The starting design is a 65-residue minibinder with two helices, and it has no well-defined position on its target, a ribonuclease H from Phytophthora (the sequence may cover just one domain). All the structures and binding outcomes that follow come from computation, not from measurement.

Target sequence: MCLNYDKATAFLNRNNLEVTSSLTYDQEACYFAYNLRGGTMRCPDPKHPNQMVAFCDGSTLRKKQGGCVGGYACIFPHDQEHTVVRSLERTTNNRAECLAALTALSYANARDPSQSIVLYIYSDSKVLIDSMTKWIYDWQDNGWLTVWGTSVRNRDILELMLELQGPRPVVWQHVEAHTNKRNWESFWNSFADGHARRAARTIYENNVE

Starting binder: MDFYVDVDELDENISEEEMIEIVKKLAKQGSDEAEDILMDLEHKFEKYIKMIDYRVAKYVKEARQ

Backbone model:
Amino acid sequence: MCLNYDKATAFLNRNNLEVTSSLTYDQEACYFAYNLRGGTMRCPDPKHPNQMVAFCDGSTLRKKQGGCVGGYACIFPHDQEHTVVRSLERTTNNRAECLAALTALSYANARDPSQSIVLYIYSDSKVLIDSMTKWIYDWQDNGWLTVWGTSVRNRDILELMLELQGPRPVVWQHVEAHTNKRNWESFWNSFADGHARRAARTIYENNVE
Amino acid sequence: MDFYVDVDELDENISEEEMIEIVKKLAKQGSDEAEDILMDLEHKFEKYIKMIDYRVAKYVKEARQ
Repeated sequence: MCLNYDKATAFLNRNNLEVTSSLTYDQEACYFAYNLRGGTMRCPDPKHPNQMVAFCDGSTLRKKQGGCVGGYACIFPHDQEHTVVRSLERTTNNRAECLAALTALSYANARDPSQSIVLYIYSDSKVLIDSMTKWIYDWQDNGWLTVWGTSVRNRDILELMLELQGPRPVVWQHVEAHTNKRNWESFWNSFADGHARRAARTIYENNVE
Repeated sequence: MDFYVDVDELDENISEEEMIEIVKKLAKQGSDEAEDILMDLEHKFEKYIKMIDYRVAKYVKEARQ
């Protein structure tokens, strides 16, 4: 059953991800994002108050020698104390986006093992959303080959996410990145983006000698 | 230095020759980042790629030889 409690946790640990403790909600980042848009000093009320909501974002920094370090964040507006932020010593942008979404699914299964509560996953990654909502079914039928004839990347995470989703109603919502809009989605996406960027910068600076 | 392209900045009306050149460079490089960019390229030009069908896989195969 998808409630084999630790598959996502085991996957994250096996992949040598740098684990940071859950971060306390950063009221300064909330204040900063709102003041840039000329808004009030409070976080906007989140939608879907009786459902689970995750804002997922990944960030990367390219090294001069090639390859990327990165980070990802998963923010839960209704349960902000369980914010997840992690640094990645080696990643790509799409892999970081996938890891953030995997975290959301793992969170949901821990809180709702019966998989009956809707999980809303907000992401600015159309590749992630299209992968999980339509392309994965084509890939299962064609042996996981892209239109280029290459092997689909991140198959490991994508297959695990589909398994963890199981019968749970998951709603994938696209949000535009880096907007100045004063709405609920843009606020929380900017918050996730800020954390993901900070995680990427932290590991970049640690690796630069 | 690894070949890099920002897919979001590419012209939606990119010529077949330019797309094949980009794909060949990325496929020859073969890095995780190059493959990630190929996924982004597929997403942006999905409609165009469906029009030219089987020749795309041939060009990638040739570039990897």

Each round mutates the reference, meaning the best design so far, and is judged against it.

## Round 1: positions 36 and 38

Threonine in place of Asp36, with valine in place of Leu38, is likely to be detrimental to binding. Both mutations put β-branched residues, which helices tend to disfavor, into the binder's second helix. Neither design docks convincingly, so no contacts can explain the difference. The start remains the reference.

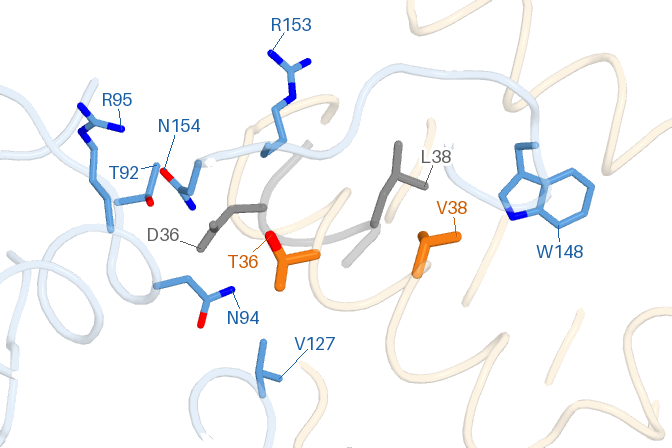
Threonine in place of Asp36 and valine in place of Leu38 near target residues including Thr92, Asn94 and Trp148, with old side chains gray, new ones orange and the target's blue. Only one of the repeated predictions is pictured each time, with dashes for its possible hydrogen bonds; the text goes by what most predictions agree on, which may be fewer bonds.

## Round 2: position 42

Glutamine in place of Glu42 is assessed as beneficial for predicted binding. The binder now settles into a defined pose, with Gln42, on the second helix, lying against the target's Trp135 and Val147 and hydrogen bonding to the Val147 backbone. A neutral amide is probably easier than a carboxylate to bury beside these hydrophobic residues. This becomes the reference.

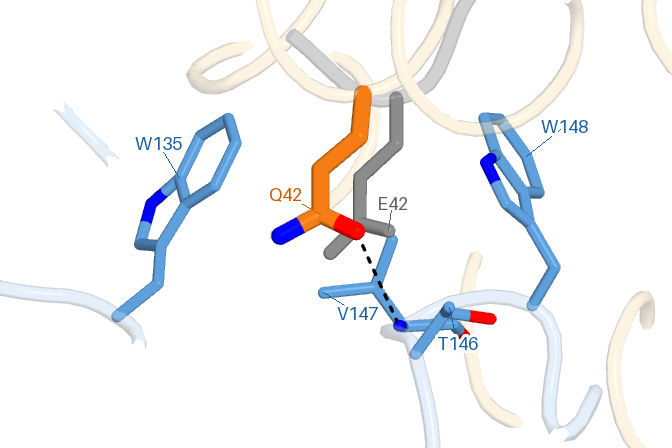
Glutamine in place of Glu42, with the target's Trp135, Val147 and Trp148.

## Round 3: positions 35 and 40

With aspartate in place of Glu35 and asparagine in place of Asp40, the binder is predicted to bind more tightly. The shorter acid at 35 gives up packing and a hydrogen bond with the target's Thr150 but stays against Arg153. Asn40 keeps the hydrogen bond that aspartate makes to the target's Asn94, and the binder's Val60 gains contact with the target's Trp148. Shedding a charge while keeping that bond may help, though neither mutation can be credited alone. Both carry forward.

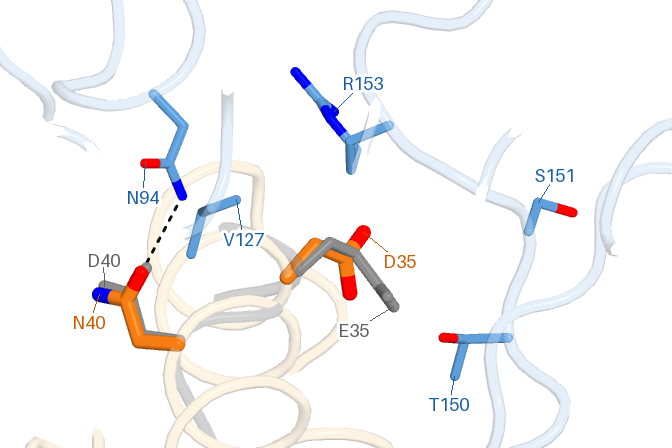
Aspartate in place of Glu35 and asparagine in place of Asp40, with the target's Asn94, Thr150 and Arg153.

## Round 4: positions 43 and 64

Arginine in place of His43, with isoleucine in place of Arg64, is likely to be neutral for binding. His43 rests on the target's Lys126 and Trp135 and hydrogen bonds to Asp130. Arginine makes that bond a salt bridge and adds packing on Val127, but brings its positive charge close to Lys126, so the effects may cancel. Near the binder's C-terminus, Ile64 loses only a glancing contact with the target's Thr150. The reference stands.

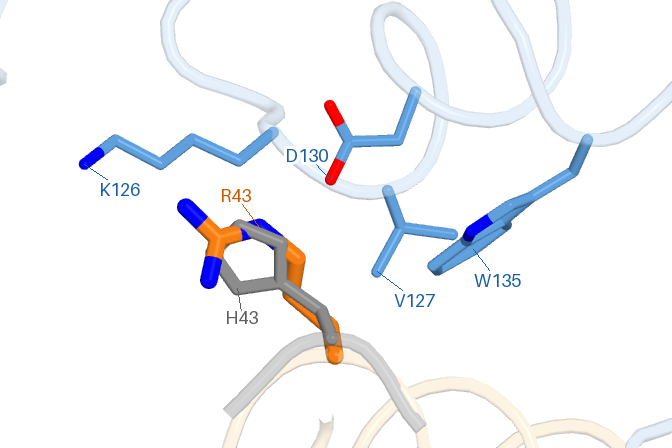
Arginine in place of His43, with the target's Lys126, Val127, Asp130 and Trp135.

## Round 5: position 36

For serine in place of Asp36, the computed verdict is detrimental. Asp36 nestles against the target's Thr92 and Asn94, where a loop enters a helix, hydrogen bonding to both and to the Asn94 backbone. Serine retains only the bond from its own backbone to Asn94. Further along the binder, Gln42 loses its bond to the target's Val147 and Val60 leaves Trp148, which suggests that the aspartate steadies the whole pose. Asp36 stays.

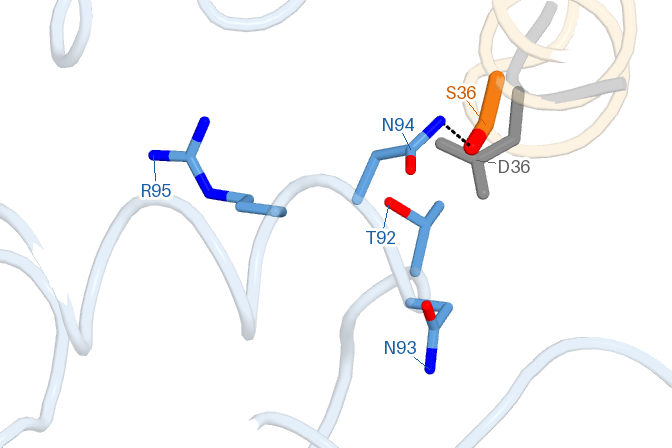
Serine in place of Asp36, with the target's Thr92, Asn93, Asn94 and Arg95.

## Round 6: position 2

With glutamate in place of Asp2, the modelled binder appears to bind about as tightly. This position lies in the binder's N-terminal loop, where neither acid makes a lasting contact with the target. The mutation is not kept.

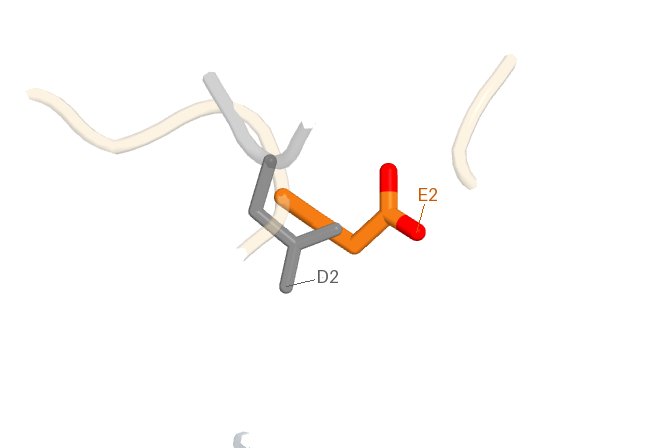
Glutamate in place of Asp2, with no target residue near enough to be drawn.

## Round 7: positions 19 and 46

Tryptophan in place of both Met19 and Glu46 is likely to weaken binding. On the first helix, either residue at 19 leans on the target's Trp148. On the second, Glu46 forms a salt bridge with the target's Lys134, despite lying near the acidic Asp130, whereas Trp46 finds no stable contact. The binder's Arg64 also comes close to the like-charged Arg153 of the target. The lost salt bridge is a plausible cause, though it is not isolated, and both mutations are dropped.

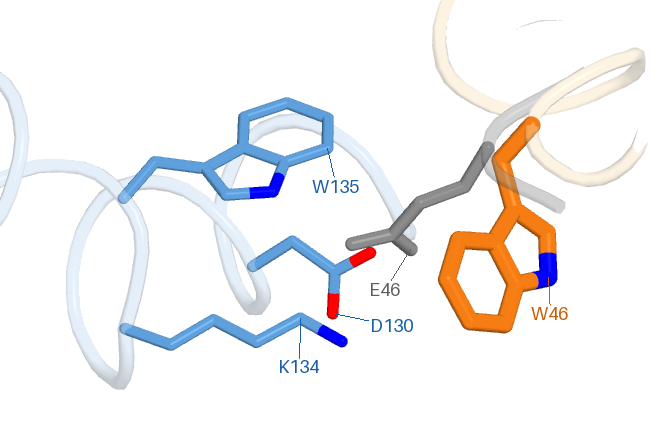
Tryptophan in place of Glu46, with the target's Asp130, Lys134 and Trp135.

## Round 8: positions 42 and 43

Leucine in place of Gln42, with tyrosine in place of His43, comes out as strongly detrimental to predicted binding. The binder no longer has a defined pose. Leucine cannot supply glutamine's hydrogen bond to the target's Val147 backbone, and tyrosine's larger, rigid ring may fit poorly among Lys126, Asp130 and Trp135. Either could be responsible, and the reference is unchanged.

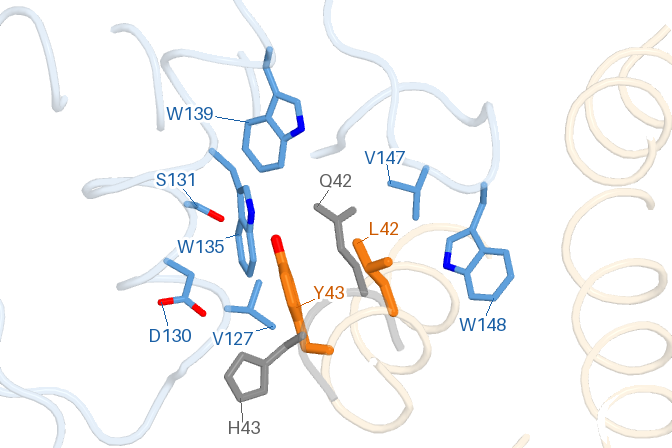
Leucine in place of Gln42 and tyrosine in place of His43, near the target's Asp130, Trp135 and Val147.

## Round 9: positions 4 and 33

With arginine in place of both Tyr4 and Glu33, the binder is expected to bind less tightly. Tyr4, in the N-terminal loop, brushes the target's Arg62, a contact that Arg4 loses. Glu33, early in the second helix, grazes the target's Arg62, Gly67, Cys68 and Thr92, and arginine here sets a positive charge beside Arg62. Repulsion may therefore contribute. Neither mutation is retained.

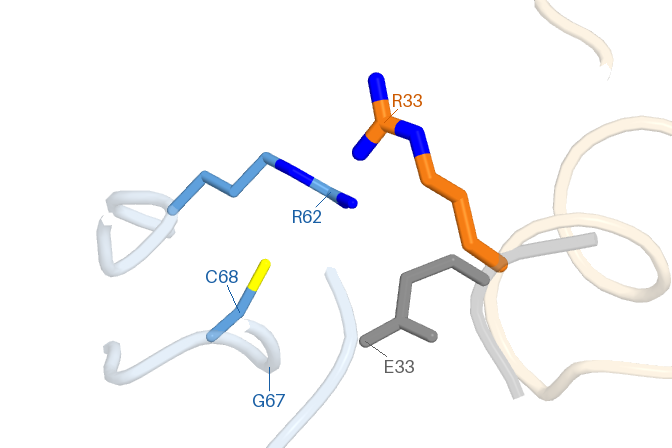
Arginine in place of Glu33, with the target's Arg62, Gly67 and Cys68.

## Round 10: positions 33 and 38

Arginine in place of Glu33, now with valine in place of Leu38, is likely to be severely detrimental to binding. The model can no longer place the binder reliably. In the reference, Leu38 packs against the target's Trp148 and hydrogen bonds to it through the binder's backbone. The pose survives Arg33 in round 9, so suspicion falls on the shorter, β-branched valine, though it is not tested alone. The reference holds.

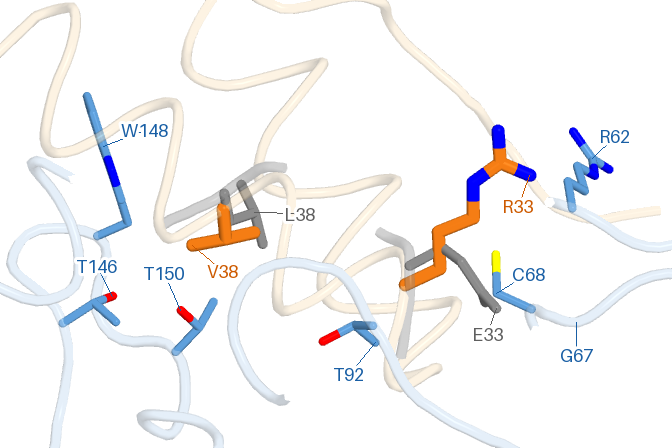
Arginine in place of Glu33 and valine in place of Leu38, near the target's Arg62, Thr92 and Trp148.

## Round 11: positions 39 and 46

The variant with glutamine in place of Met39 and leucine in place of Glu46 is judged detrimental to predicted binding. Met39 sits against a hydrophobic patch formed by the target's Val127, Trp135 and Trp139. Glutamine abandons it to hydrogen bond with the Arg153 backbone, while Leu46 forfeits the Lys134 salt bridge.

The rest of the binder adjusts: Gln42 shifts from Trp135 to Trp148, His43 gains packing on Val127 and Asp130, Val60 leaves Trp148, and the Asp36 backbone lets go of Asn94. Both mutations remove plausibly useful contacts, and both are discarded.

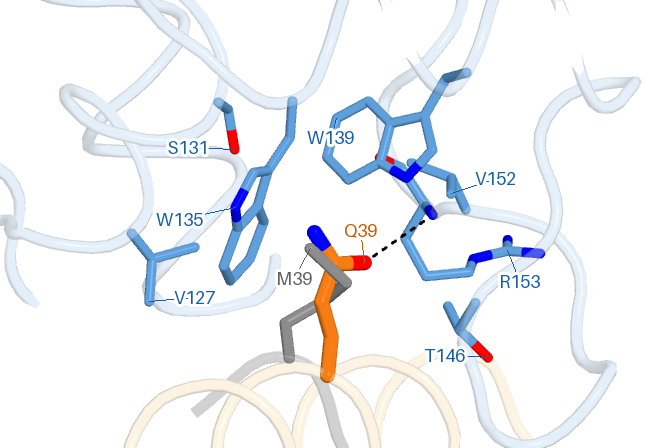
Glutamine in place of Met39, with the target's Val127, Trp135, Trp139 and Arg153.

## Round 12: position 43

With alanine in place of His43, the binder appears in the model to bind more tightly. The hydrogen bond to the target's Asp130 disappears, and the methyl group only skims Lys126, Val127, Asp130 and Trp135, so the contacts do not explain the gain. Alanine may stabilize the helix or let it seat more easily. Together with round 4, this suggests that bonding to Asp130 from here buys little. Ala43 enters the reference.

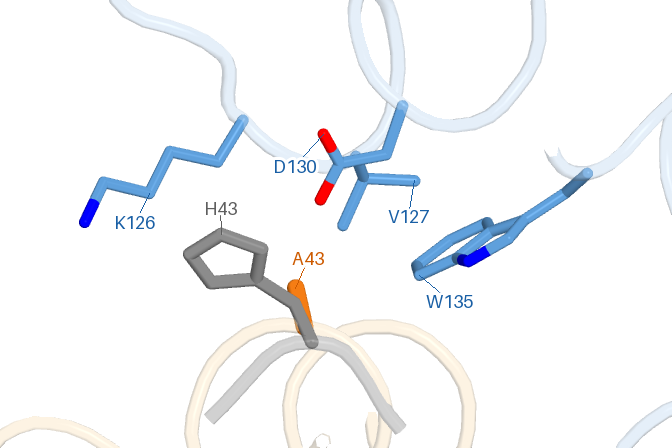
Alanine in place of His43, with the target's Lys126, Val127, Asp130 and Trp135.

## Round 13: positions 27 and 53

Leucine in place of Ala27, with alanine in place of Asp53, is likely to benefit binding. Ala27, on the first helix, lightly touches the target's Thr150, and leucine extends that touch to Trp148, while the binder's Met19 loses its packing there. Position 53, on the second helix, has no steady target contact either way. These small changes hardly explain the result, although alanine suits a helix better than aspartate does. Both mutations carry forward.

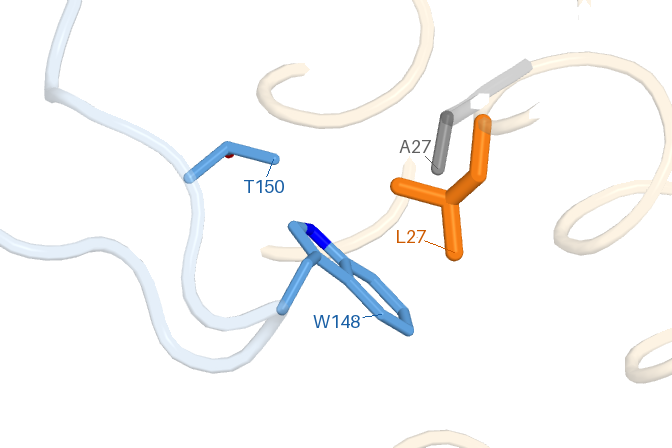
Leucine in place of Ala27, with the target's Trp148 and Thr150.

## Round 14: position 36

Glutamate in place of Asp36 receives a detrimental verdict for predicted binding. It still hydrogen bonds to the target's Thr92 and to the backbone of Asn93 and Asn94, and it adds packing on Asn93. However, it loses the bond to the Asn94 side chain and the one from its own backbone to Asn94. With the charge unchanged, the extra methylene probably spoils the geometry. Aspartate is retained.

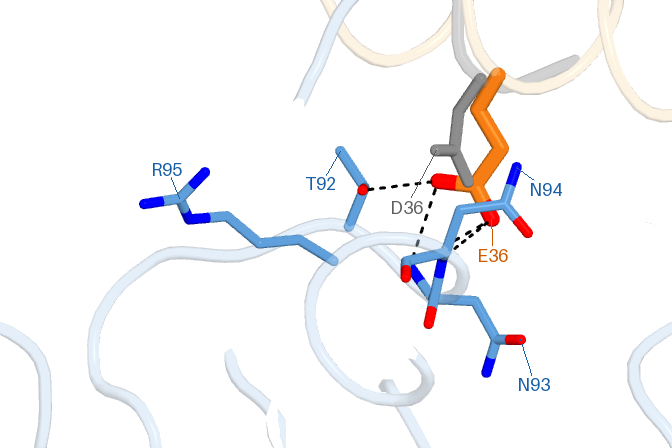
Glutamate in place of Asp36, with the target's Thr92, Asn93, Asn94 and Arg95.

## Round 15: position 33

With aspartate in place of Glu33, the binder is predicted to bind much as before. The shorter acid trades a faint contact with the target's Arg62 for one with Gly67 and still brushes Cys68 and Thr92. Such marginal contacts seem to matter little, and the reference keeps Glu33.

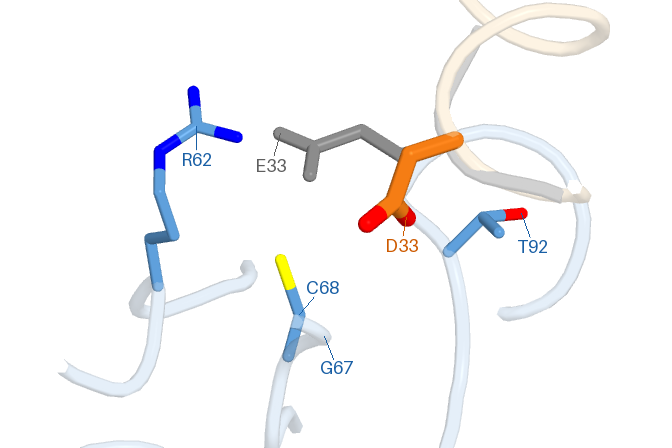
Aspartate in place of Glu33, with the target's Arg62, Gly67, Cys68 and Thr92.

## Round 16: positions 33 and 41

Valine in place of Glu33, with isoleucine in place of Leu41, is likely to be neutral for binding. Val33 just grazes the target's Gly67, Cys68 and Thr92, while Ile41 reaches Trp148, which Leu41 does not steadily touch. Elsewhere in the binder, Ala53 gains packing on Val147 and Trp148, and Asp32 trades its Arg153 salt bridge for packing on Thr92. Glu46 comes off Trp135 and Val56 off Trp148. Gains and losses apparently balance, and neither mutation is adopted.

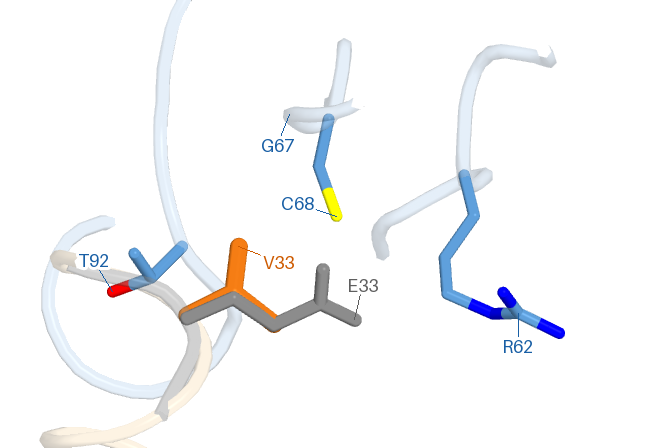
Valine in place of Glu33, with the target's Arg62, Gly67, Cys68 and Thr92.

## The final design and what the target favors

The best design is the one from round 13, carrying Leu27, Asp35, Asn40, Gln42, Ala43 and Ala53. It has a confidently modelled interface and is predicted to bind far better than the start.

Final binder: MDFYVDVDELDENISEEEMIEIVKKLLKQGSDEADDILMNLQAKFEKYIKMIAYRVAKYVKEARQ

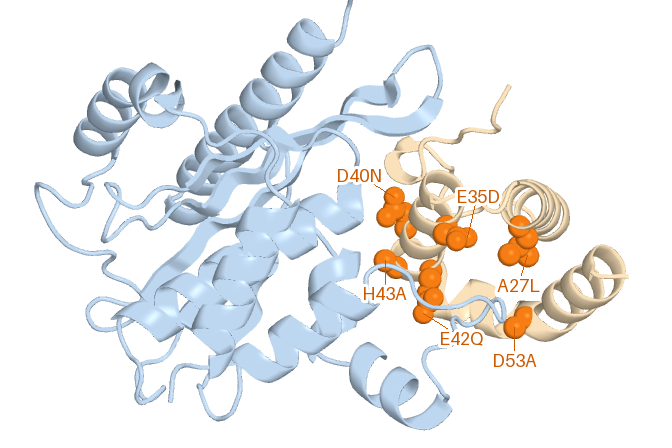
The whole final complex, with the target pale blue, the binder pale orange and side chains that differ from the start as orange spheres.

The predictions favor an interface carried mainly by the binder's second helix. At its center, they favor a hydrophobic Met39 against the target's Val127, Trp135 and Trp139, a neutral Gln42 against Trp135 and Val147, and a small Ala43 against Lys126 and Val127. The target's Trp148 is covered by the binder's nonpolar Val23, Leu38, Ile49 and Val56.

The polar contacts are more particular. Position 36 calls for aspartate, whose length and charge appear matched to the target's Thr92, Asn93 and Asn94, with the binder's Asn40 also bonding to Asn94. Acids at binder positions 32 and 35 pair with the target's Arg153, and one at 46 pairs with Lys134. Positions 2 and 33 tolerate a change of acid.

The predictions argue against serine or glutamate at 36 and a return to glutamate at 42. On the weaker evidence of paired mutations, they also disfavor arginine at 33, threonine at 36, valine at 38, glutamine at 39, leucine at 42 combined with tyrosine at 43, and hydrophobic residues at 46.